Designing a minibinder against ribonuclease VapC

The target was ribonuclease VapC from Acidobacteriota, possibly one domain of the protein: MSESTLLDSNILIDYLRGRSEAVEFVEGLKTVPRISAVTVAELYAGVRDGREREVLDRLVASFEIVDVDEVIAVMGGLLKRQFARSHGIGIADAIIAATARVAGSKLATLNTKHFPMFPDIEAPYERA

The starting design was a 63-residue minibinder: QPHRFFTKEELERILEEVKRDVAGAPTEDAGAEIFDRIMEKNGVNGIQAFILYKRFLKFWDAR

Predicted structure:
Amino acid sequence: MSESTLLDSNILIDYLRGRSEAVEFVEGLKTVPRISAVTVAELYAGVRDGREREVLDRLVASFEIVDVDEVIAVMGGLLKRQFARSHGIGIADAIIAATARVAGSKLATLNTKHFPMFPDIEAPYERA
Amino acid sequence: QPHRFFTKEELERILEEVKRDVAGAPTEDAGAEIFDRIMEKNGVNGIQAFILYKRFLKFWDAR
Repeated sequence: MSESTLLDSNILIDYLRGRSEAVEFVEGLKTVPRISAVTVAELYAGVRDGREREVLDRLVASFEIVDVDEVIAVMGGLLKRQFARSHGIGIADAIIAATARVAGSKLATLNTKHFPMFPDIEAPYERA
Repeated sequence: QPHRFFTKEELERILEEVKRDVAGAPTEDAGAEIFDRIMEKNGVNGIQAFILYKRFLKFWDAR
């Protein structure tokens, strides 16, 4: 079975803005991508009403959403405890990392320095 | 029905069905309902349906 991809919010924001690198990456995926419920919350925190909201609703519905259950929450909390001072990671990044591990998904992010628990992680594209 | 990944040629055919069926819709909401029925009928997966939705909006805005 193909490994699923877990997308973070920065890639999705670039995608919504039409940045060509994000469009190529997201639209080139061969499996339905996943997003964390935390990423959903981040996207809606910045959305404006009207067509922007309608487009966001449809984008989010196009993904498999991974809820933050107790297993993910515990792991995320422990990852934050481990890396907050050394790498400045926040609880959202820690939960996203835990989500990727529990779900067995490959994390796609531009903020690779926030994911030291994944030492081989590479961004799928560079912002120019 | 299982939702599969479509080729670009297949997606273009589905988009032409969308354009044809929404041409008489009186509102964007009515057009979007027609769009949604076509996605379900063809079993288009979520991300490819979103790709087509962006193209539907462009078509709708240009009419």

The site on the target was largely helical. It offered a hydrophobic surface made of Tyr15, Leu16, Val26, Val55 and Leu59, loop residues including Leu29 through Pro33 and Phe63, and the charged side chains of Glu27, Arg51, Glu54 and Arg58.

The binder approached mainly through its third helix, where Ile47, Phe50, Ile51, Tyr53 and Leu57 lay against the target and Lys54 and Asp61 formed salt bridges. Glu28 and Asp36 on the second helix added charge pairs, and Phe5 reached in from a loop.

Nothing was measured in a lab: structures and outcomes alike came from a prediction model's assessment of the interface. Each variant was made from the best design so far, the incumbent, and compared with it.

L57I ranked lower than the starting design. Leu57, on the binder's third helix, had rested against the target's Arg51, and isoleucine did the same, although the binder's Tyr53 lost its hydrogen bond to the target's Arg58. Isoleucine branches close to the backbone and may have fitted the helix less comfortably.

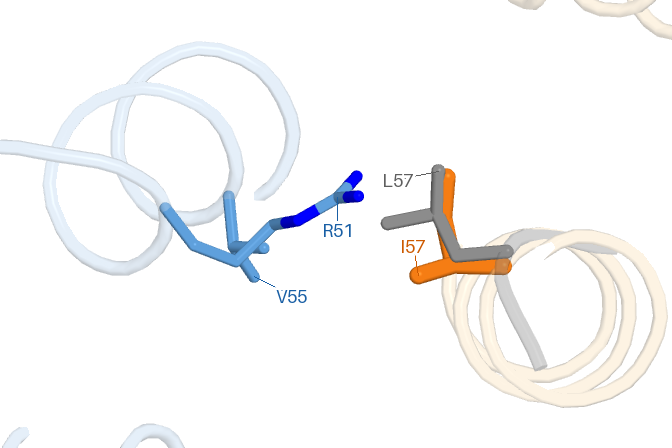
L57I beside the target's Arg51 and Val55, with the old side chain gray, the new one orange and target residues blue. Dashes in these pictures mark polar contacts in a single prediction; the text counts only contacts that most of the models share.

F5W/D36H scored far below the incumbent, and the model could no longer place the binder reliably. Phe5 had touched the target's Lys30, while Asp36 had paired with its Arg58. Tryptophan might have crowded the loop, and histidine could not replace the negative charge, but the two effects were not separated.

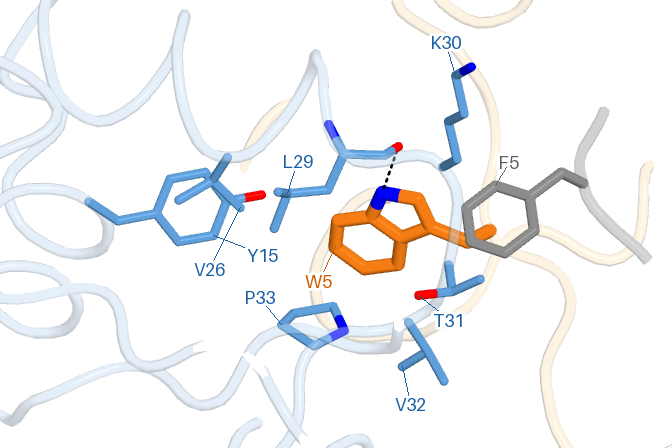
F5W with the target's Tyr15, Val26 and Leu29 through Pro33.

F35D was expected to be a much weaker binder. Phe35, on the second helix, had only grazed the target's Arg58, yet with aspartate the binding arrangement became uncertain. An acid near an arginine can look attractive, but the ring may have supported the binder's own packing in a way that a short, charged group could not.

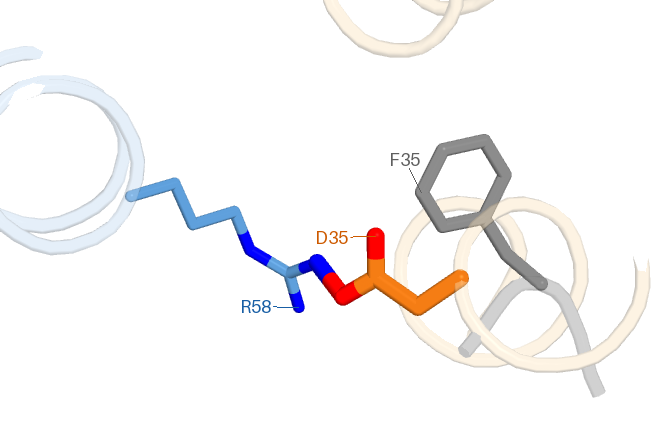
F35D near the target's Arg58.

Y53K ranked lower, with no dependable model of the complex. The binder's Tyr53 had both lain against the target's Arg58 and hydrogen-bonded to it. Lysine removed the aromatic surface and brought a positive charge toward another, a plausible source of the decline.

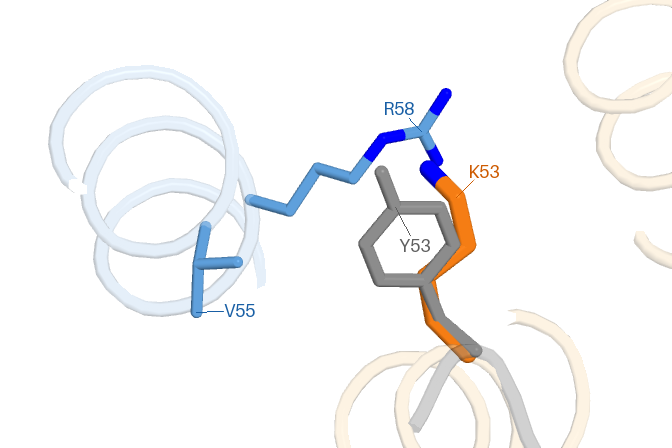
Y53K laid onto the earlier design's pose, with the target's Val55 and Arg58.

A32V/D61Y scored about level with the incumbent and was not kept. Valine at 32, like alanine, only brushed the target's Arg58. Tyr61 traded the aspartate's salt bridge to the target's Arg51 for a hydrogen bond and packing against the same residue. The binder's Ile47 reached the target's Phe63, while its Tyr53 hydrogen bond and Leu57 packing disappeared, so gains and losses may have balanced.

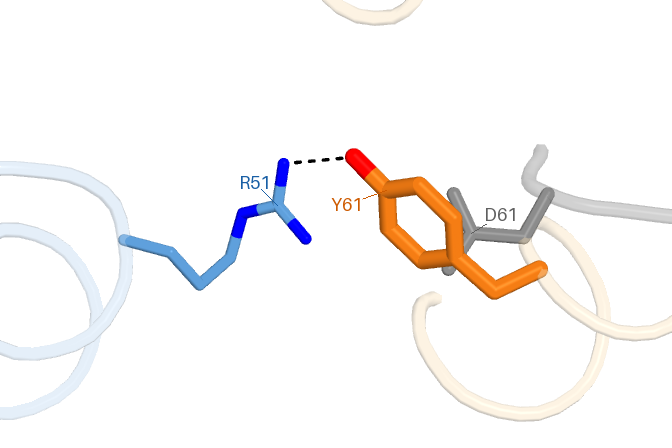
D61Y beside the target's Arg51.

F35L/Y53F ranked far lower and left the binder's position unresolved. Both original side chains had been near the target's Arg58. Phenylalanine at 53 lacked the hydroxyl, but the previous variant had lost that hydrogen bond without penalty. Removing the ring at 35 was therefore a reasonable suspect, though an unproven one.

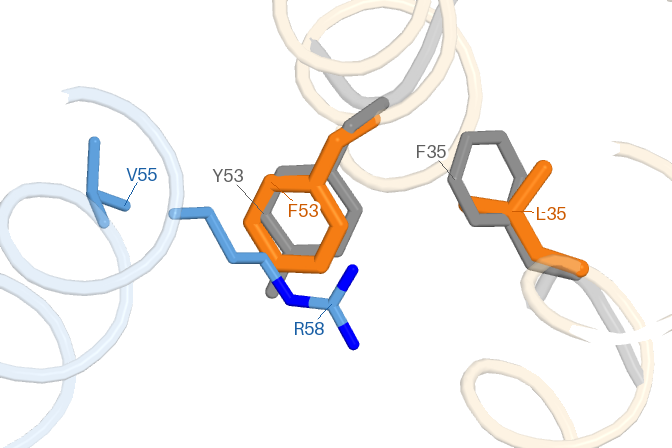
Y53F and F35L laid onto the earlier design's pose, with the target's Val55 and Arg58.

F50S was expected to be a weaker binder, and no trustworthy placement emerged. The binder's Phe50 had sat in the middle of the site against the target's Tyr15, Val55, Arg58 and Leu59. A small, polar serine would presumably have left that largely hydrophobic surface uncovered.

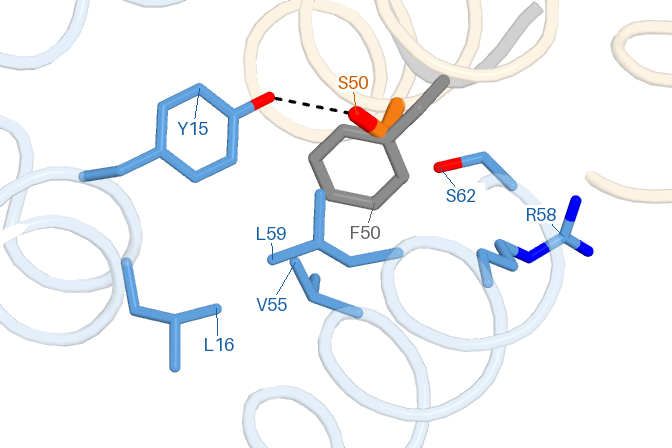
F50S among the target's Tyr15, Leu16, Val55, Arg58, Leu59 and Ser62.

E28L left the ranking essentially unchanged, and the incumbent stayed. The binder's Glu28 had formed a salt bridge with the target's Arg51 while sitting near the like charge of its Glu54. Leucine gave up attraction and repulsion together, which may have cancelled, and hardly reached Arg51. Elsewhere, the binder's Ile47 met the target's Phe63, and its Lys54 leaned on the target's Tyr15.

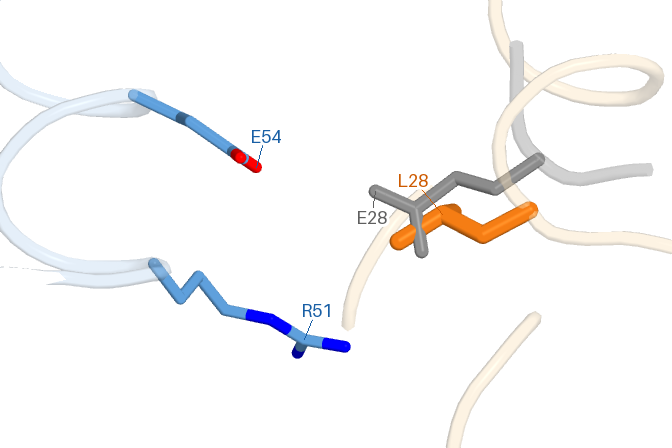
E28L with the target's Arg51 and Glu54.

L57Q also scored about the same and was set aside. Glutamine only skimmed the target's Arg51 and Val55, so leucine's packing appeared dispensable. The Ile47 contact with Phe63 appeared again, and the binder's Glu28 moved away from the target's Glu54. The Tyr53 hydrogen bond and the salt bridge from the binder's Lys54 to the target's Glu27 both went without a net cost. Because glutamine was tolerated, isoleucine's difficulty probably lay in its shape.

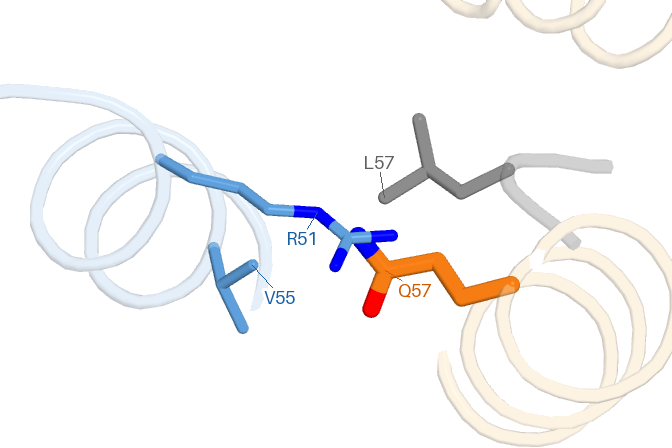
L57Q near the target's Arg51 and Val55.

A32W/D61Q ranked alongside the incumbent without replacing it. Trp32 found no lasting contact, and Gln61 kept only a light touch on the target's Arg51, which also lost its salt bridge with the binder's Glu28. The Tyr53 hydrogen bond went too. In exchange, the binder's Phe5 met the target's Leu29, and its Ile47 gained packing on Phe63 and a backbone hydrogen bond with Ser62. The charge pairs at Arg51 seemed replaceable.

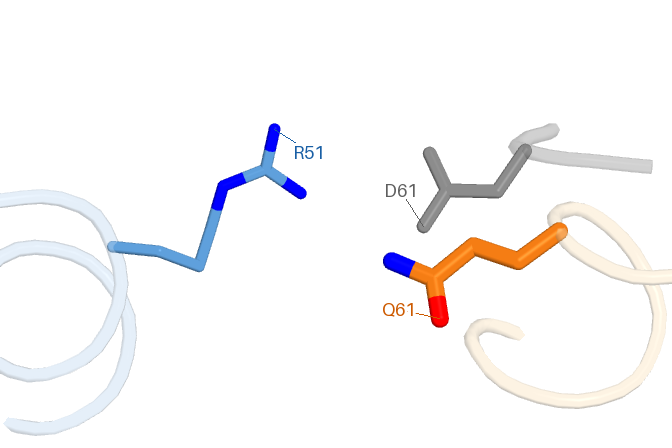
D61Q beside the target's Arg51.

K54F was expected to be a much stronger binder and became the incumbent. The binder's Lys54 had paired with the target's Glu27, whereas phenylalanine settled against its Tyr15 and Leu16. Phe50, one helical turn away, now reached Leu16 as well. The binder's Phe5 and Ile47 picked up the target's Leu29 and Phe63, the Glu28 repulsion eased, and the Tyr53 hydrogen bond was lost. Covering hydrophobic surface was probably worth more here than a salt bridge, which has to compete with water.

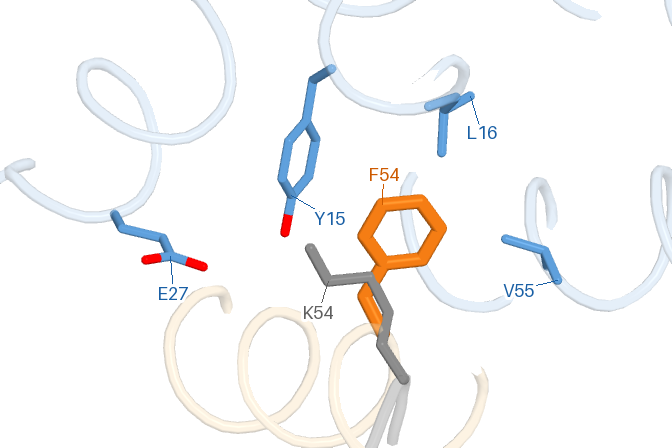
K54F with the target's Tyr15, Leu16, Glu27 and Val55.

E28Q/F50L, made on the K54F background, scored far below it and could not be docked with confidence. Glutamine removed the charge that had paired with the target's Arg51, and leucine shrank the side chain spanning its Tyr15, Leu16, Val55, Arg58 and Leu59. Since position 28 had earlier tolerated leucine and position 50 had suffered with serine, F50L was the likelier cause.

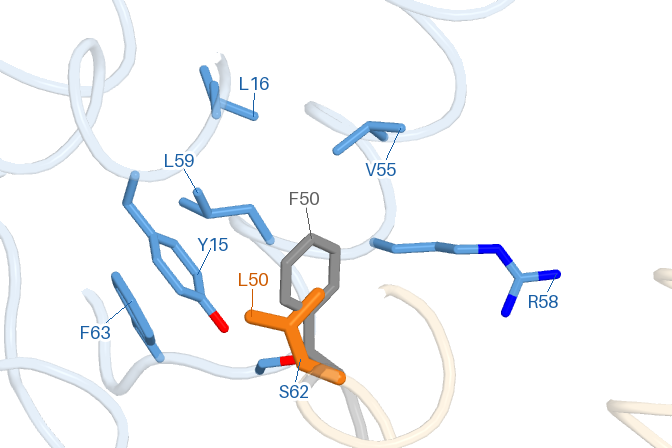
F50L among the target's Tyr15, Leu16, Val55, Arg58, Leu59, Ser62 and Phe63.

D36L/L57V ranked far lower, again without a reliable complex. Leucine removed the salt bridge from the binder's Asp36 to the target's Arg58. Valine put a beta-branched residue, like the earlier isoleucine, at a position now only lightly touching the target's Arg51 and Val55. Either mutation could have been responsible.

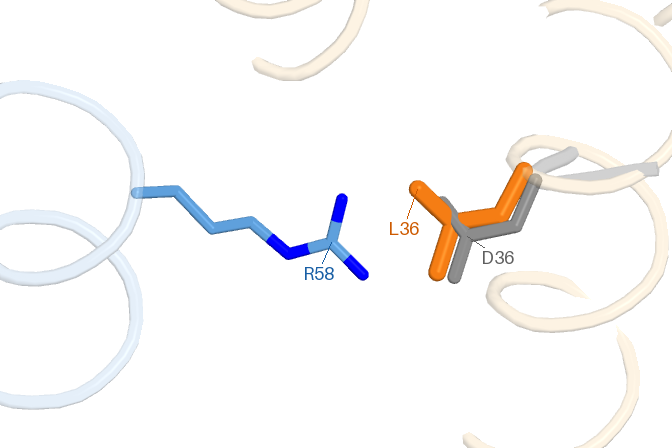
D36L laid onto the earlier design's pose, with the target's Arg58.

H3Y/F35H scored above the incumbent and replaced it, with K54F retained. His3, in the binder's N-terminal loop, had made no stable contact, whereas tyrosine lay against the target's Val32. His35 grazed the target's Arg58 as phenylalanine had, and kept the flat ring that aspartate and leucine lacked. The gain came even though the binder's Glu28 and Asp29 now sat near the target's Glu54. The new loop contact offered an explanation, but neither mutation was tested alone.

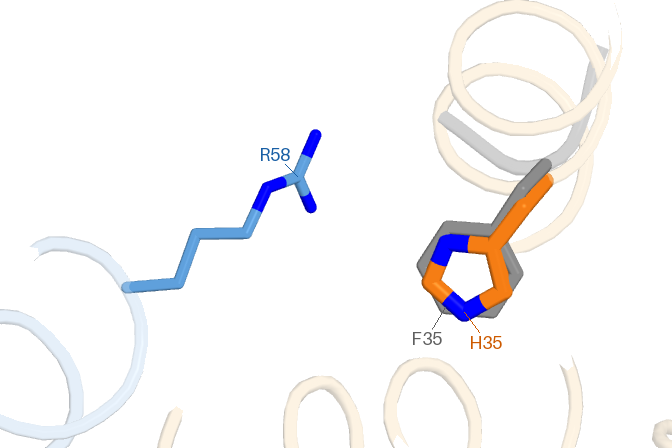
F35H near the target's Arg58.

F56L/W60L was expected to be a much weaker binder than this new incumbent. Neither position, both on the third helix, held a steady target contact before or after. The binder's Arg55 lost a salt bridge to the target's Glu27, and its Glu28 drew away from the target's Glu54. Shrinking two aromatics may have disturbed the packing that positioned the helix.

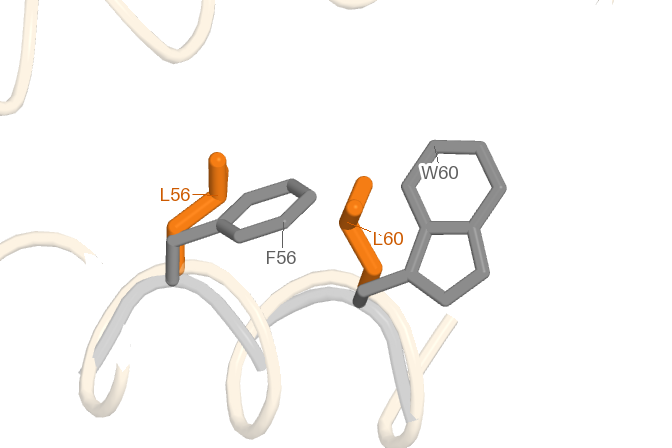
F56L and W60L, with no target residue close enough to be drawn.

V22T/W60L likewise ranked far lower. Position 22, on the binder's first helix, stayed clear of the target, as did position 60. The binder's Ile47 slipped off the target's Val26, and its Asp29 moved away from Glu54. Threonine added a hydroxyl to a hydrophobic side chain, but its effect could not be separated from that of losing tryptophan.

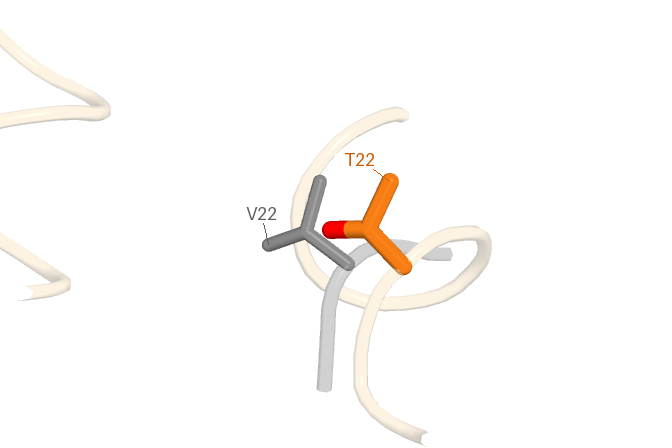
V22T, with no target residue close enough to be drawn.

F56L alone scored far below the incumbent. Neither side chain engaged the target, yet the binder's Ile47 again lost the target's Val26, and its Glu28 and Asp29 both shifted away from Glu54. Such distant changes suggested that Phe56 helped hold the binding face in shape.

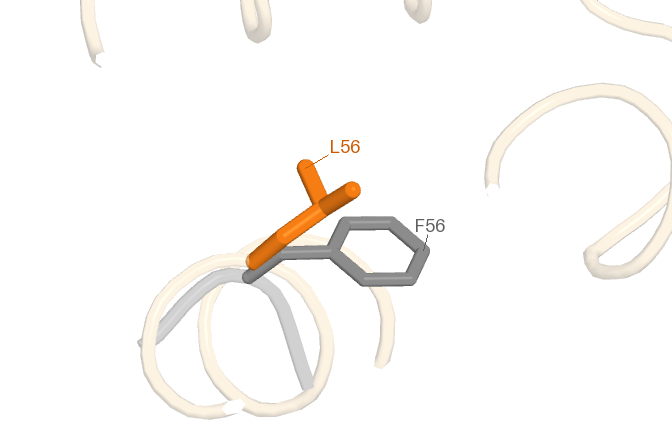
F56L, with no target residue close enough to be drawn.

R37A made no appreciable difference to the ranking and was not adopted. Neither arginine nor alanine at this second-helix position kept contact with the target. Alanine suits helices, and the long, charged side chain apparently had no essential supporting role.

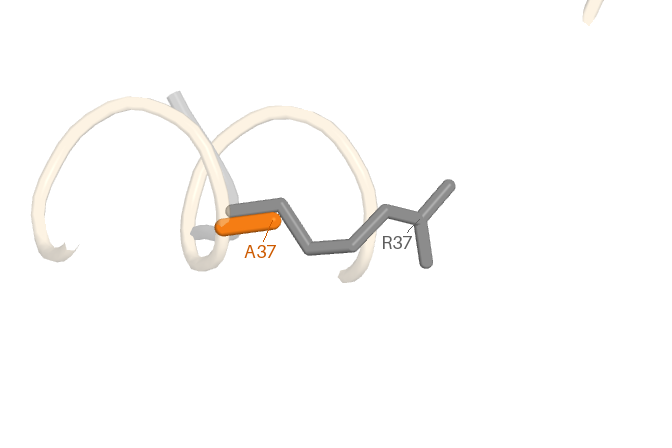
R37A, with no target residue close enough to be drawn.

W60L alone ranked far lower. Neither residue made steady contact with the target, and the contacts did not explain the drop. A role for Trp60 in the binder's own fold was plausible. This mutation was enough to account for the poor showing of V22T/W60L, leaving the effect of V22T unknown.

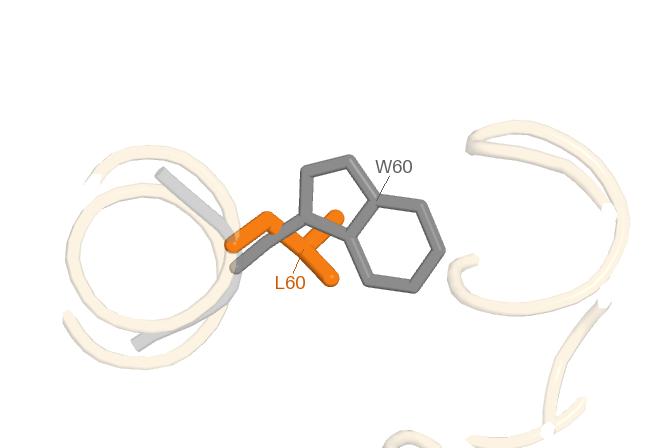
W60L, with no target residue close enough to be drawn.

The best design carried H3Y/F35H/K54F, had a confidently modelled interface, and was expected to be a much stronger binder than the start: QPYRFFTKEELERILEEVKRDVAGAPTEDAGAEIHDRIMEKNGVNGIQAFILYFRFLKFWDAR

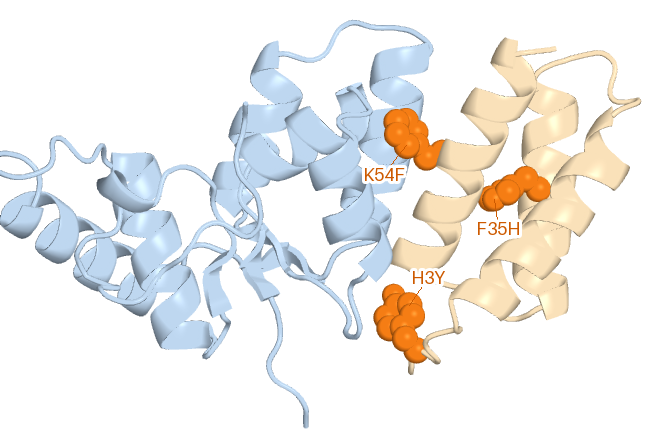
The whole final complex, with the target pale blue, the binder pale orange and side chains that differ from the start as orange spheres.

For this target, the predictions favored a hydrophobic centre on the binder's third helix. Phenylalanines at 50 and 54 covered the target's Tyr15, Leu16 and Val55, with Phe50 also reaching Leu59. Aliphatic Ile47 and Ile51 extended the patch across the target's Val26, Pro33 and Phe63, and aromatic Tyr3 and Phe5 lay along its Leu29 to Val32 loop.

Around the target's Arg58, the favored binder had an aromatic at 53, a ring at 35 and an acid at 36, although Asp36 was never changed alone. The binder's Arg55 paired with the target's Glu27, while the salt bridges from positions 28 and 61 to the target's Arg51 appeared negotiable. The predictions argued against a small polar residue at 50, lysine at 53, aspartate at 35 and beta-branching at 57. They also strongly favored keeping the large aromatics Phe56 and Trp60, even though neither had steady contact with the target.